Biochemist: The target is bacterial gluconokinase.

Target sequence: MVVILMGVSGVGKTTIGHLLAQALGWRFLEGDDVHPPENIAKMHAGVPLTDADRAPWLDKLRALLSEAIARGENVVLACSALRASYRQVLSVDPVQVRWVYLKGPQTLIAQRLMGRQGHFMPPSLLDSQFNVLEEPAEALGVDVSQGPQAVVAEIRAGLGV

Starting nanobody, numbered sequentially along the chain: ELQLVESGGGLVQAGGSLTVSCAASGRTFSILNMGWSRQAPGKERELVAVISRDGDTFYADTVKGRFTISRDNAKNTLYLQMNSLKPEDTAMYYCAALPLGSDYRDYWGQGTQVTVSG

Predicted complex (target, then binder):
């Protein structure tokens, strides 16, 4: 089984993904870690990625998920996947791939980004992410205003894991 | 905790070559995306080379064709081979780990000085 946590940057995909994977004894995969180096350089510079930039990244993730399913490996993936077309690329198996939409008010997410140590994403990119977000109708929606352990518990209950 | 220690800097003549290296410890090196940044006096830090955890590379236009980034996962070591050096390449060179995610942290060593004369 593959569980994909999607949503905008700062919504908690990585934090919730680690906690969920630990609770299940599953592998955690950070989707941003498999970007080609050109994308890493753009993201470090605060430059938004284009669809052309994302294509090789999505193909890499698709291959990793197909491999994990073929091995019977269970994975939690953190991936923005803000457009339905991106989610279609990653939906390699309609039974094995389960989508979770982490959602929250933009003001809450902006506060979380402003309060973090170090700099990885300028706050100006959050507006662009909300503008491109196509909310999934078929995903398990989970509000991140509740604490991280409550978010993990809701995900587990909703997925039956 | 991730620790990065650069070495191999020094004085070199224009047109010469130099290799700098970075020893990493405290985290699994093979899963990290890595890079080299540089900072000349009075200038902003510049990311000059990136190597993904899978070994794919990217170079800034200012160094493309002259610099080669590489990694040895068995030795937890990152390298930057610099050829055809120019006085403009004079800078403090920093090894960087480039994690992306919710708890982003800039990880660099203390740097190694490269000075290109002539």
């Amino acid at each position: 089984m593959v569980v994909i946590l999607m949503g905008v940057s700062g919504v908690g995909k990585t934090t919730i993904g680690h906690l969920l994977a630990q609770a299940l004894g599953w592998r955690f995969l950070e989707g941003d870690d498999v970007h080609p180096p050109e994308n890493i350089a753009k993201m470090h510079a605060g430059v938004p990625l284009t669809d052309a930039d994302r294509a090789p990244w999505l193909d890499k993730l698709r291959a990793l998920l197909s491999e994990a399913i073929a091995r019977g490996e269970n994975v939690v993936l953190a991936c923005s996947a803000l457009r339905a077309s991106y989610r279609q690329v990653l939906s390699v198996d309609p039974v094995q791939v389960r989508w979770v939409y982490l959602k929250g008010p933009q003001t809450l997410i902006a506060q979380r980004l402003m309060g973090r140590q170090g700099h990885f994403m300028p706050p100006s990119l959050l507006d662009s992410q909300f503008n491109v977000l196509e909310e999934p109708a078929e995903a398990l929606g989970v509000d991140v205003s509740q604490g991280p352990q409550a978010v993990v518990a809701e995900i587990r209950a909703g997925l039956g894991v | 905790e991730l620790q990065l220690v650069e070495s191999g800097g020094g004085l070199v003549q224009a047109g010469g070559s130099l290799t700098v290296s970075c020893a990493a410890s405290g985290r699994t090196f093979s899963i990290l995306n890595m890079g080299w940044s540089r900072q000349a006096p009075g200038k902003e830090r510049e990311l000059v080379a990136v190597i993904s955890r899978d070994g794919d590379t990217f170079y800034a236009d200012t160094v493309k064709g002259r610099f080669t980034i590489s990694r040895d996962n068995a030795k937890n070591t990152l390298y930057l081979q610099m050829n055809s050096l120019k006085p403009e390449d004079t800078a403090m060179y920093y090894c960087a780990a480039l994690p992306l995610g919710s708890d982003y942290r800039d990880y660099w060593g203390q740097g190694t000085q490269v000075t290109v004369s002539g």

Structural biologist: All structures and outcomes here are computed predictions, not measurements.

Biochemist: How would F58->E, in the binder's CDR2, change the interaction?

Structural biologist: It is predicted to weaken it greatly. F58 lies against target P37, E38 and A41, and the mutant cannot be placed reliably. Glutamate probably sacrifices nonpolar packing while bringing a negative charge near E38.

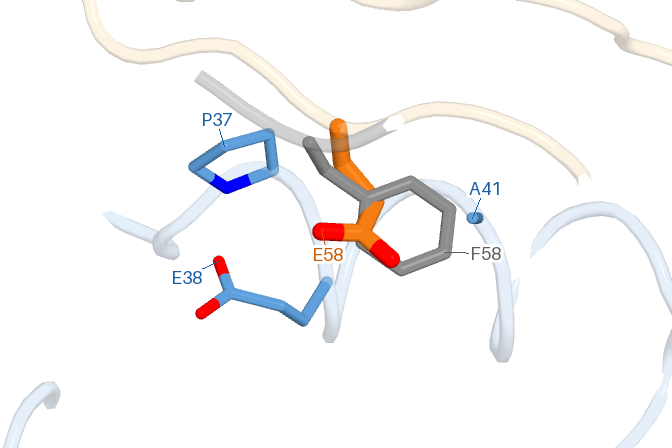
F58->E beside target P37, E38 and A41, with the old side chain gray, the new one orange and target residues blue. Dashes in these pictures mark polar contacts in a single prediction; the text follows the consensus of the predictions, so the two can differ.

Biochemist: What's the binding outcome of V50->I in CDR2 with S102->Y in CDR3?

Structural biologist: No meaningful predicted shift, so neither is kept. Isoleucine retains valine's contacts with target P37 and I40 and adds A41. Tyrosine loses the backbone hydrogen bond from binder S102 to target R116, and binder R53 approaches the similarly charged target R27. Gains and losses may cancel.

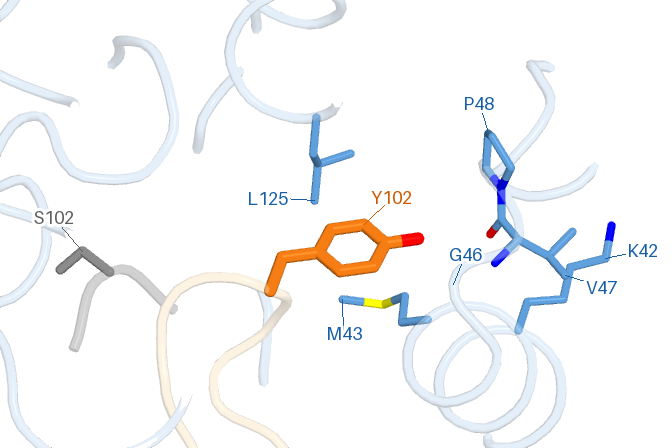
S102->Y, with the old binder overlaid on the new pose, showing target K42, M43, V47 and L125.

Biochemist: What's the verdict on N33->D in CDR1?

Structural biologist: Unfavourable, with far weaker predicted binding. Binder N33 hydrogen-bonds to the backbone of target D33 and rests on I40, whereas the mutant has no dependable pose. Aspartate is similar in shape, but lacks the amide's hydrogen-bond donor and adds charge near an acidic residue, either of which could hurt.

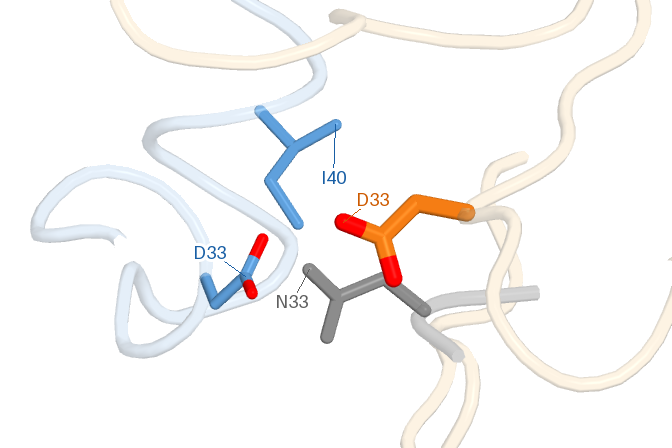
Binder N33->D with target D33 and I40.

Biochemist: Is the CDR2 mutant R53->Y a weaker or stronger partner?

Structural biologist: Apparently neither, as modelled, so arginine stays. Both side chains touch target D33, and tyrosine also reaches V34, while binder Y104 loses target H119. A positive charge seems dispensable here.

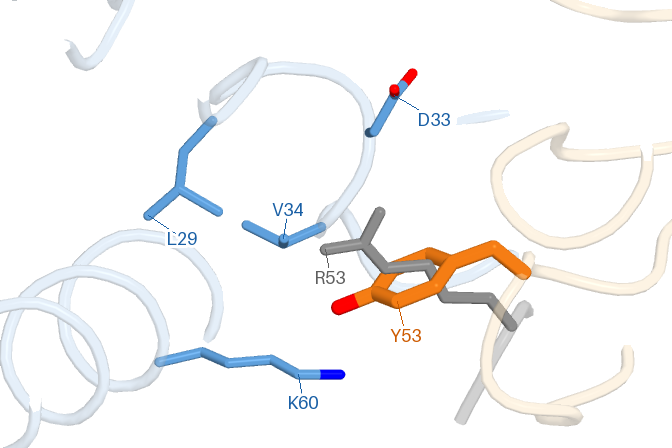
R53->Y with target L29, D33, V34 and K60.

Biochemist: Is D54->A, next door, a favourable change?

Structural biologist: No, it is predicted to be strongly unfavourable. Binder D54 forms a salt bridge with target K60. Alanine cannot pair with that charge, and no convincing binding arrangement emerges, although that alone doesn't establish the missing bridge as the cause.

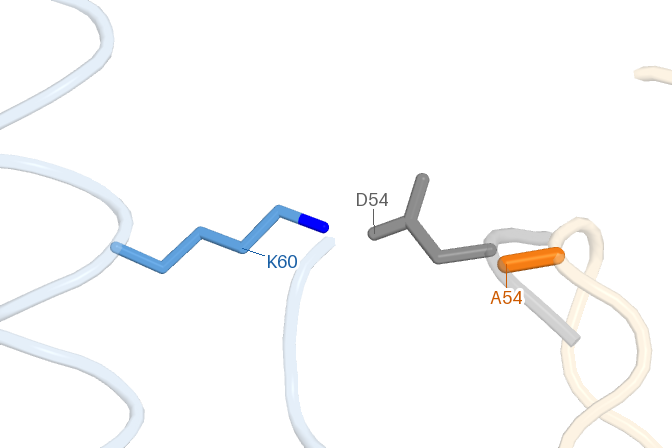
D54->A with target K60.

Biochemist: Would the CDR3 mutant Y104->L bind less well than the working design?

Structural biologist: No, it is expected to bind about as well, so the starting sequence remains the working design. Tyrosine lies against target H119 and F120, while leucine meets M121 instead. A new salt bridge between binder D103 and target R116 may help compensate.

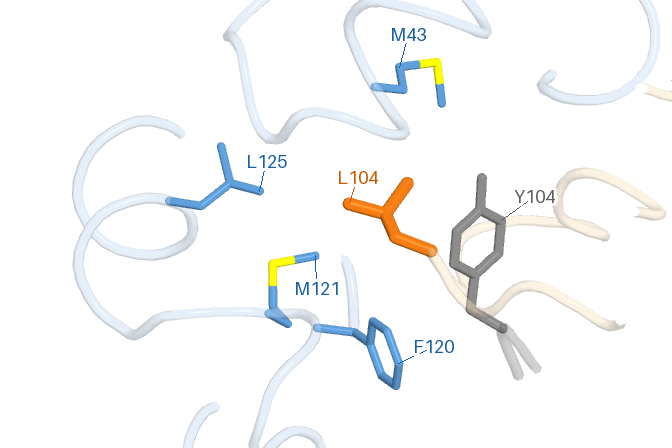
Y104->L, with the old binder overlaid on the new pose, showing target M43, F120, M121 and L125.

Biochemist: How would G101->S with D103->Y, both in CDR3, change the interaction?

Structural biologist: They are predicted to strengthen it, and both enter the working design. Glycine only grazes target T14 and E30, whereas serine hydrogen-bonds to T14 and sits against E30. Aspartate just brushes target T15, whereas tyrosine's broad ring covers T14, T15 and H18 on a helix.

Nearby, binder S102 gains a hydrogen bond to the backbone of target G10, and binder Y104 trades target H119 for contact with T14 and a hydrogen bond to H18. The loop seems better seated, but neither mutation can be credited alone.

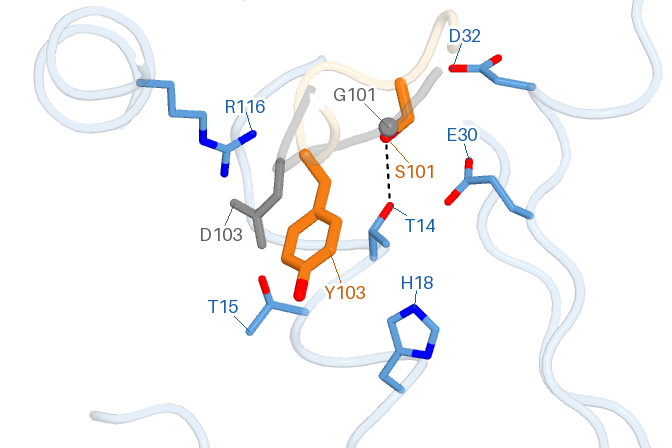
G101->S and D103->Y with target T14, T15, H18, E30, D32 and R116.

Biochemist: What's the outcome of S52->E in CDR2 together with S101->M?

Structural biologist: A large reduction in predicted binding, with no trustworthy pose. Binder S52 skims target H35 and P37, where a longer, charged glutamate may not fit. Methionine gives up the hydroxyl linking binder S101 to target T14. Either or both could be responsible.

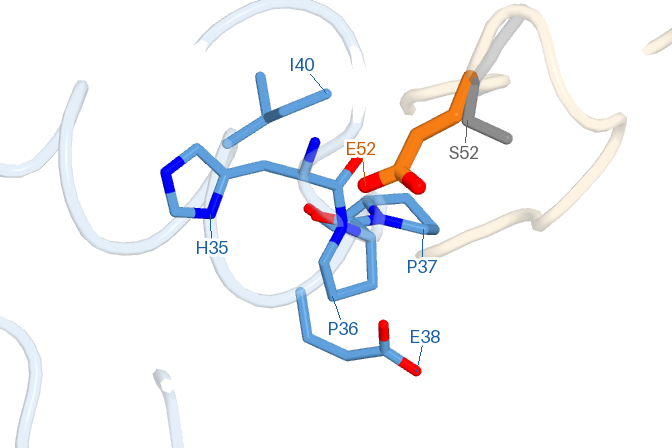
S52->E, with the mutant overlaid on the earlier design's pose, showing target H35, P36, P37, E38 and I40.

Biochemist: What's the verdict on P99->R in CDR3?

Structural biologist: Favourable: predicted binding improves, and the mutation is kept. Proline hardly reaches target H44, while arginine forms a salt bridge with target D33. A long, positive side chain plausibly suits this acidic stretch of the target.

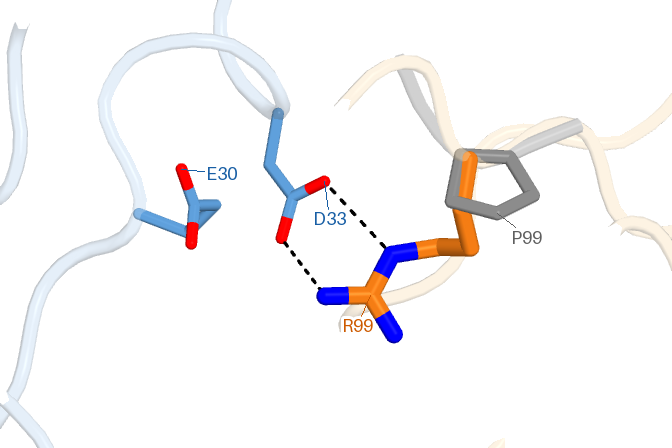
P99->R with target E30 and D33.

Biochemist: Does L100->N, the next position in CDR3, make a weaker or stronger partner?

Structural biologist: Neither, the prediction suggests, so leucine stays. It contacts target D32, H35, I40 and M43. Asparagine keeps M43 and both touches and hydrogen-bonds to H44, which may offset the lost nonpolar packing.

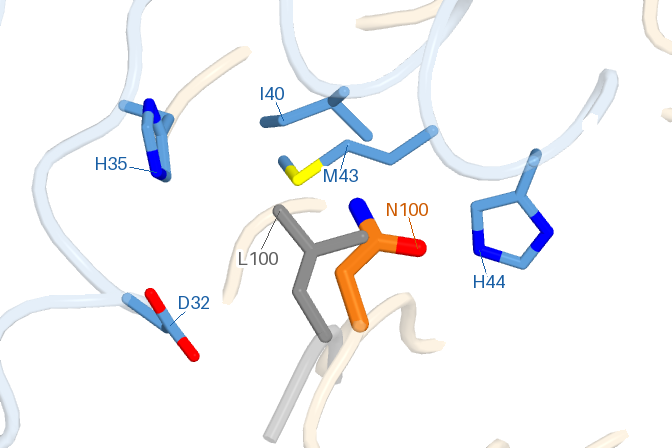
L100->N with target D32, H35, I40, M43 and H44.

Biochemist: Is R99->K a favourable change?

Structural biologist: No, it is predicted to be unfavourable. Lysine preserves the salt bridge with target D33, but binder Y103 loses contact with target T14. Charge alone seems insufficient. Arginine's flat, branched tip may hold the loop in a better position.

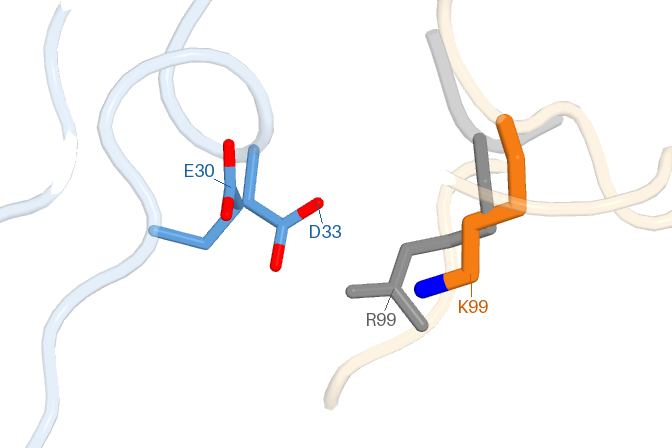
R99->K with target E30 and D33.

Biochemist: Would the D54->G mutant bind less well than the working design?

Structural biologist: No, about as well in the prediction, and aspartate is retained. The bridge to target K60 disappears, as does a backbone hydrogen bond from binder Y104 to target H119, while binder L100 gains target H44.

So the bridge looks dispensable in this design. Glycine's flexibility or the remodelled CDR3 might explain the contrast with alanine, but the contacts don't settle it.

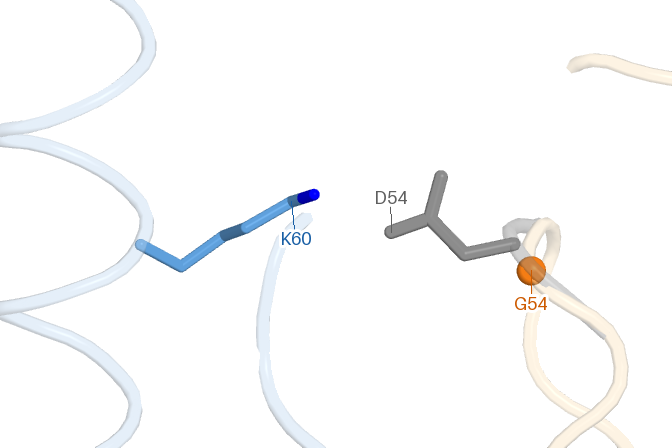
D54->G with target K60.

Biochemist: How would D54->E with Y103->N change the interaction?

Structural biologist: They are expected to weaken it. Glutamate maintains the bridge to target K60. Asparagine loses tyrosine's contacts with target T14, T15, H18 and R116, although binder Y104 picks up packing against target H119. The missing ring is the likelier cause, but this mutant doesn't isolate it.

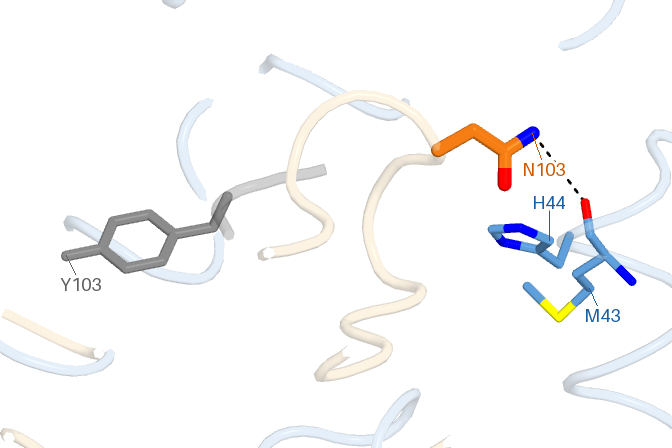
Y103->N, with the old binder overlaid on the new pose, showing target M43 and H44.

Biochemist: What's the binding outcome of F58->Y?

Structural biologist: No meaningful computed shift, so phenylalanine stays. Both rings rest on target P37, E38 and A41. Set beside the glutamate result, this suggests that the aromatic surface matters and an added hydroxyl is simply tolerated.

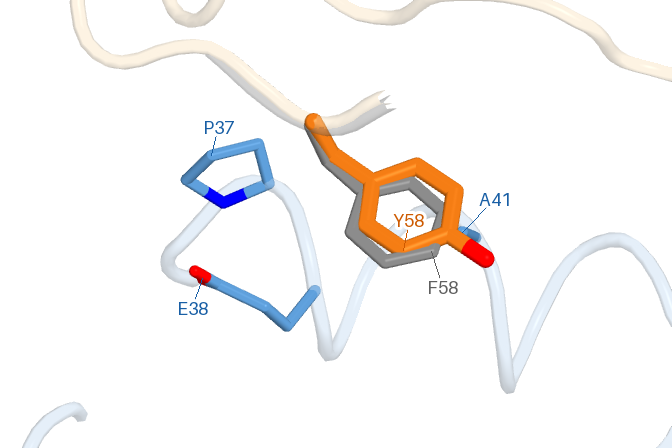
F58->Y with target P37, E38 and A41.

Biochemist: And the verdict on D56->V in CDR2?

Structural biologist: Neutral. Predicted binding is essentially unchanged, and valine isn't adopted. Either residue touches target P37, and binder L100 adds a contact with target H44. Resting against proline presumably requires no charge.

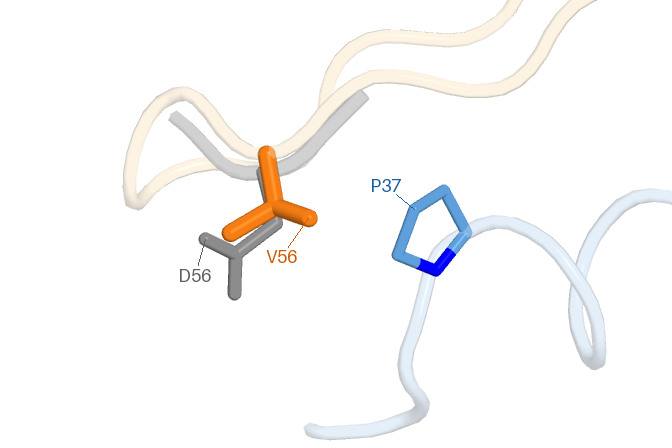
D56->V with target P37.

Biochemist: Is the L100->F mutant a weaker or stronger partner?

Structural biologist: Stronger, it appears from the prediction, and it becomes the working design. Phenylalanine keeps leucine's contacts with target I40 and M43, and exchanges D32 and H35 for H44 and F120. Binder S101 also settles against target T14. The larger ring probably fits this nonpolar and aromatic patch more fully.

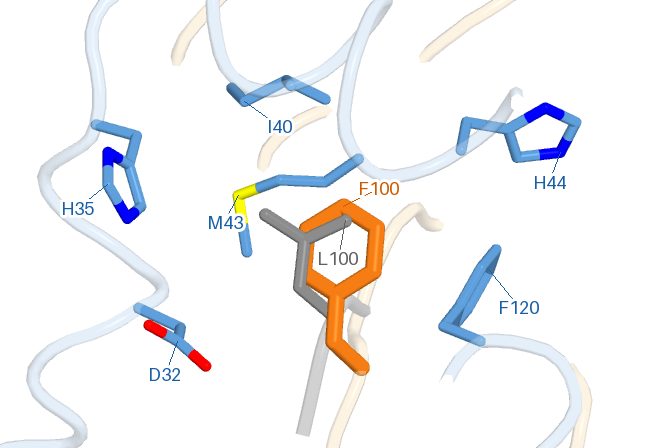
L100->F with target D32, H35, I40, M43, H44 and F120.

Biochemist: Which design is best overall?

Structural biologist: The one carrying P99->R, L100->F, G101->S and D103->Y, all in CDR3. It is predicted to bind far better than the start, with a confidently modelled interface.

Final sequence: ELQLVESGGGLVQAGGSLTVSCAASGRTFSILNMGWSRQAPGKERELVAVISRDGDTFYADTVKGRFTISRDNAKNTLYLQMNSLKPEDTAMYYCAALRFSSYYRDYWGQGTQVTVSG

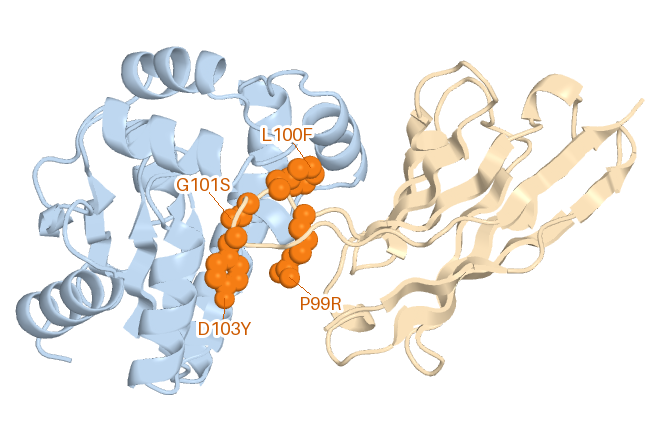
The final complex, with the target pale blue, the binder pale orange and side chains that differ from the start as orange spheres.

Biochemist: What does this target want from a binder?

Structural biologist: The predictions favour nonpolar cover over the target's helical surface from P37 to H44. That means an aromatic ring at binder position 58 and phenylalanine at 100, flanked by L47, V50 and L98. Around target D33, they favour a neutral amide at binder 33 and arginine at 99. Toward target T14, T15 and H18, they favour binder S101 and Y103 as a pair, supported by Y104. Binder positions 53 and 56 tolerate the replacements tried.

They argue against acidic residues at binder 33 or 58, lysine in place of R99, and the binder combinations E52 with M101 and E54 with N103. At binder 54, they support aspartate, tolerate glycine once CDR3 is remodelled, and strongly disfavour alanine in the starting design.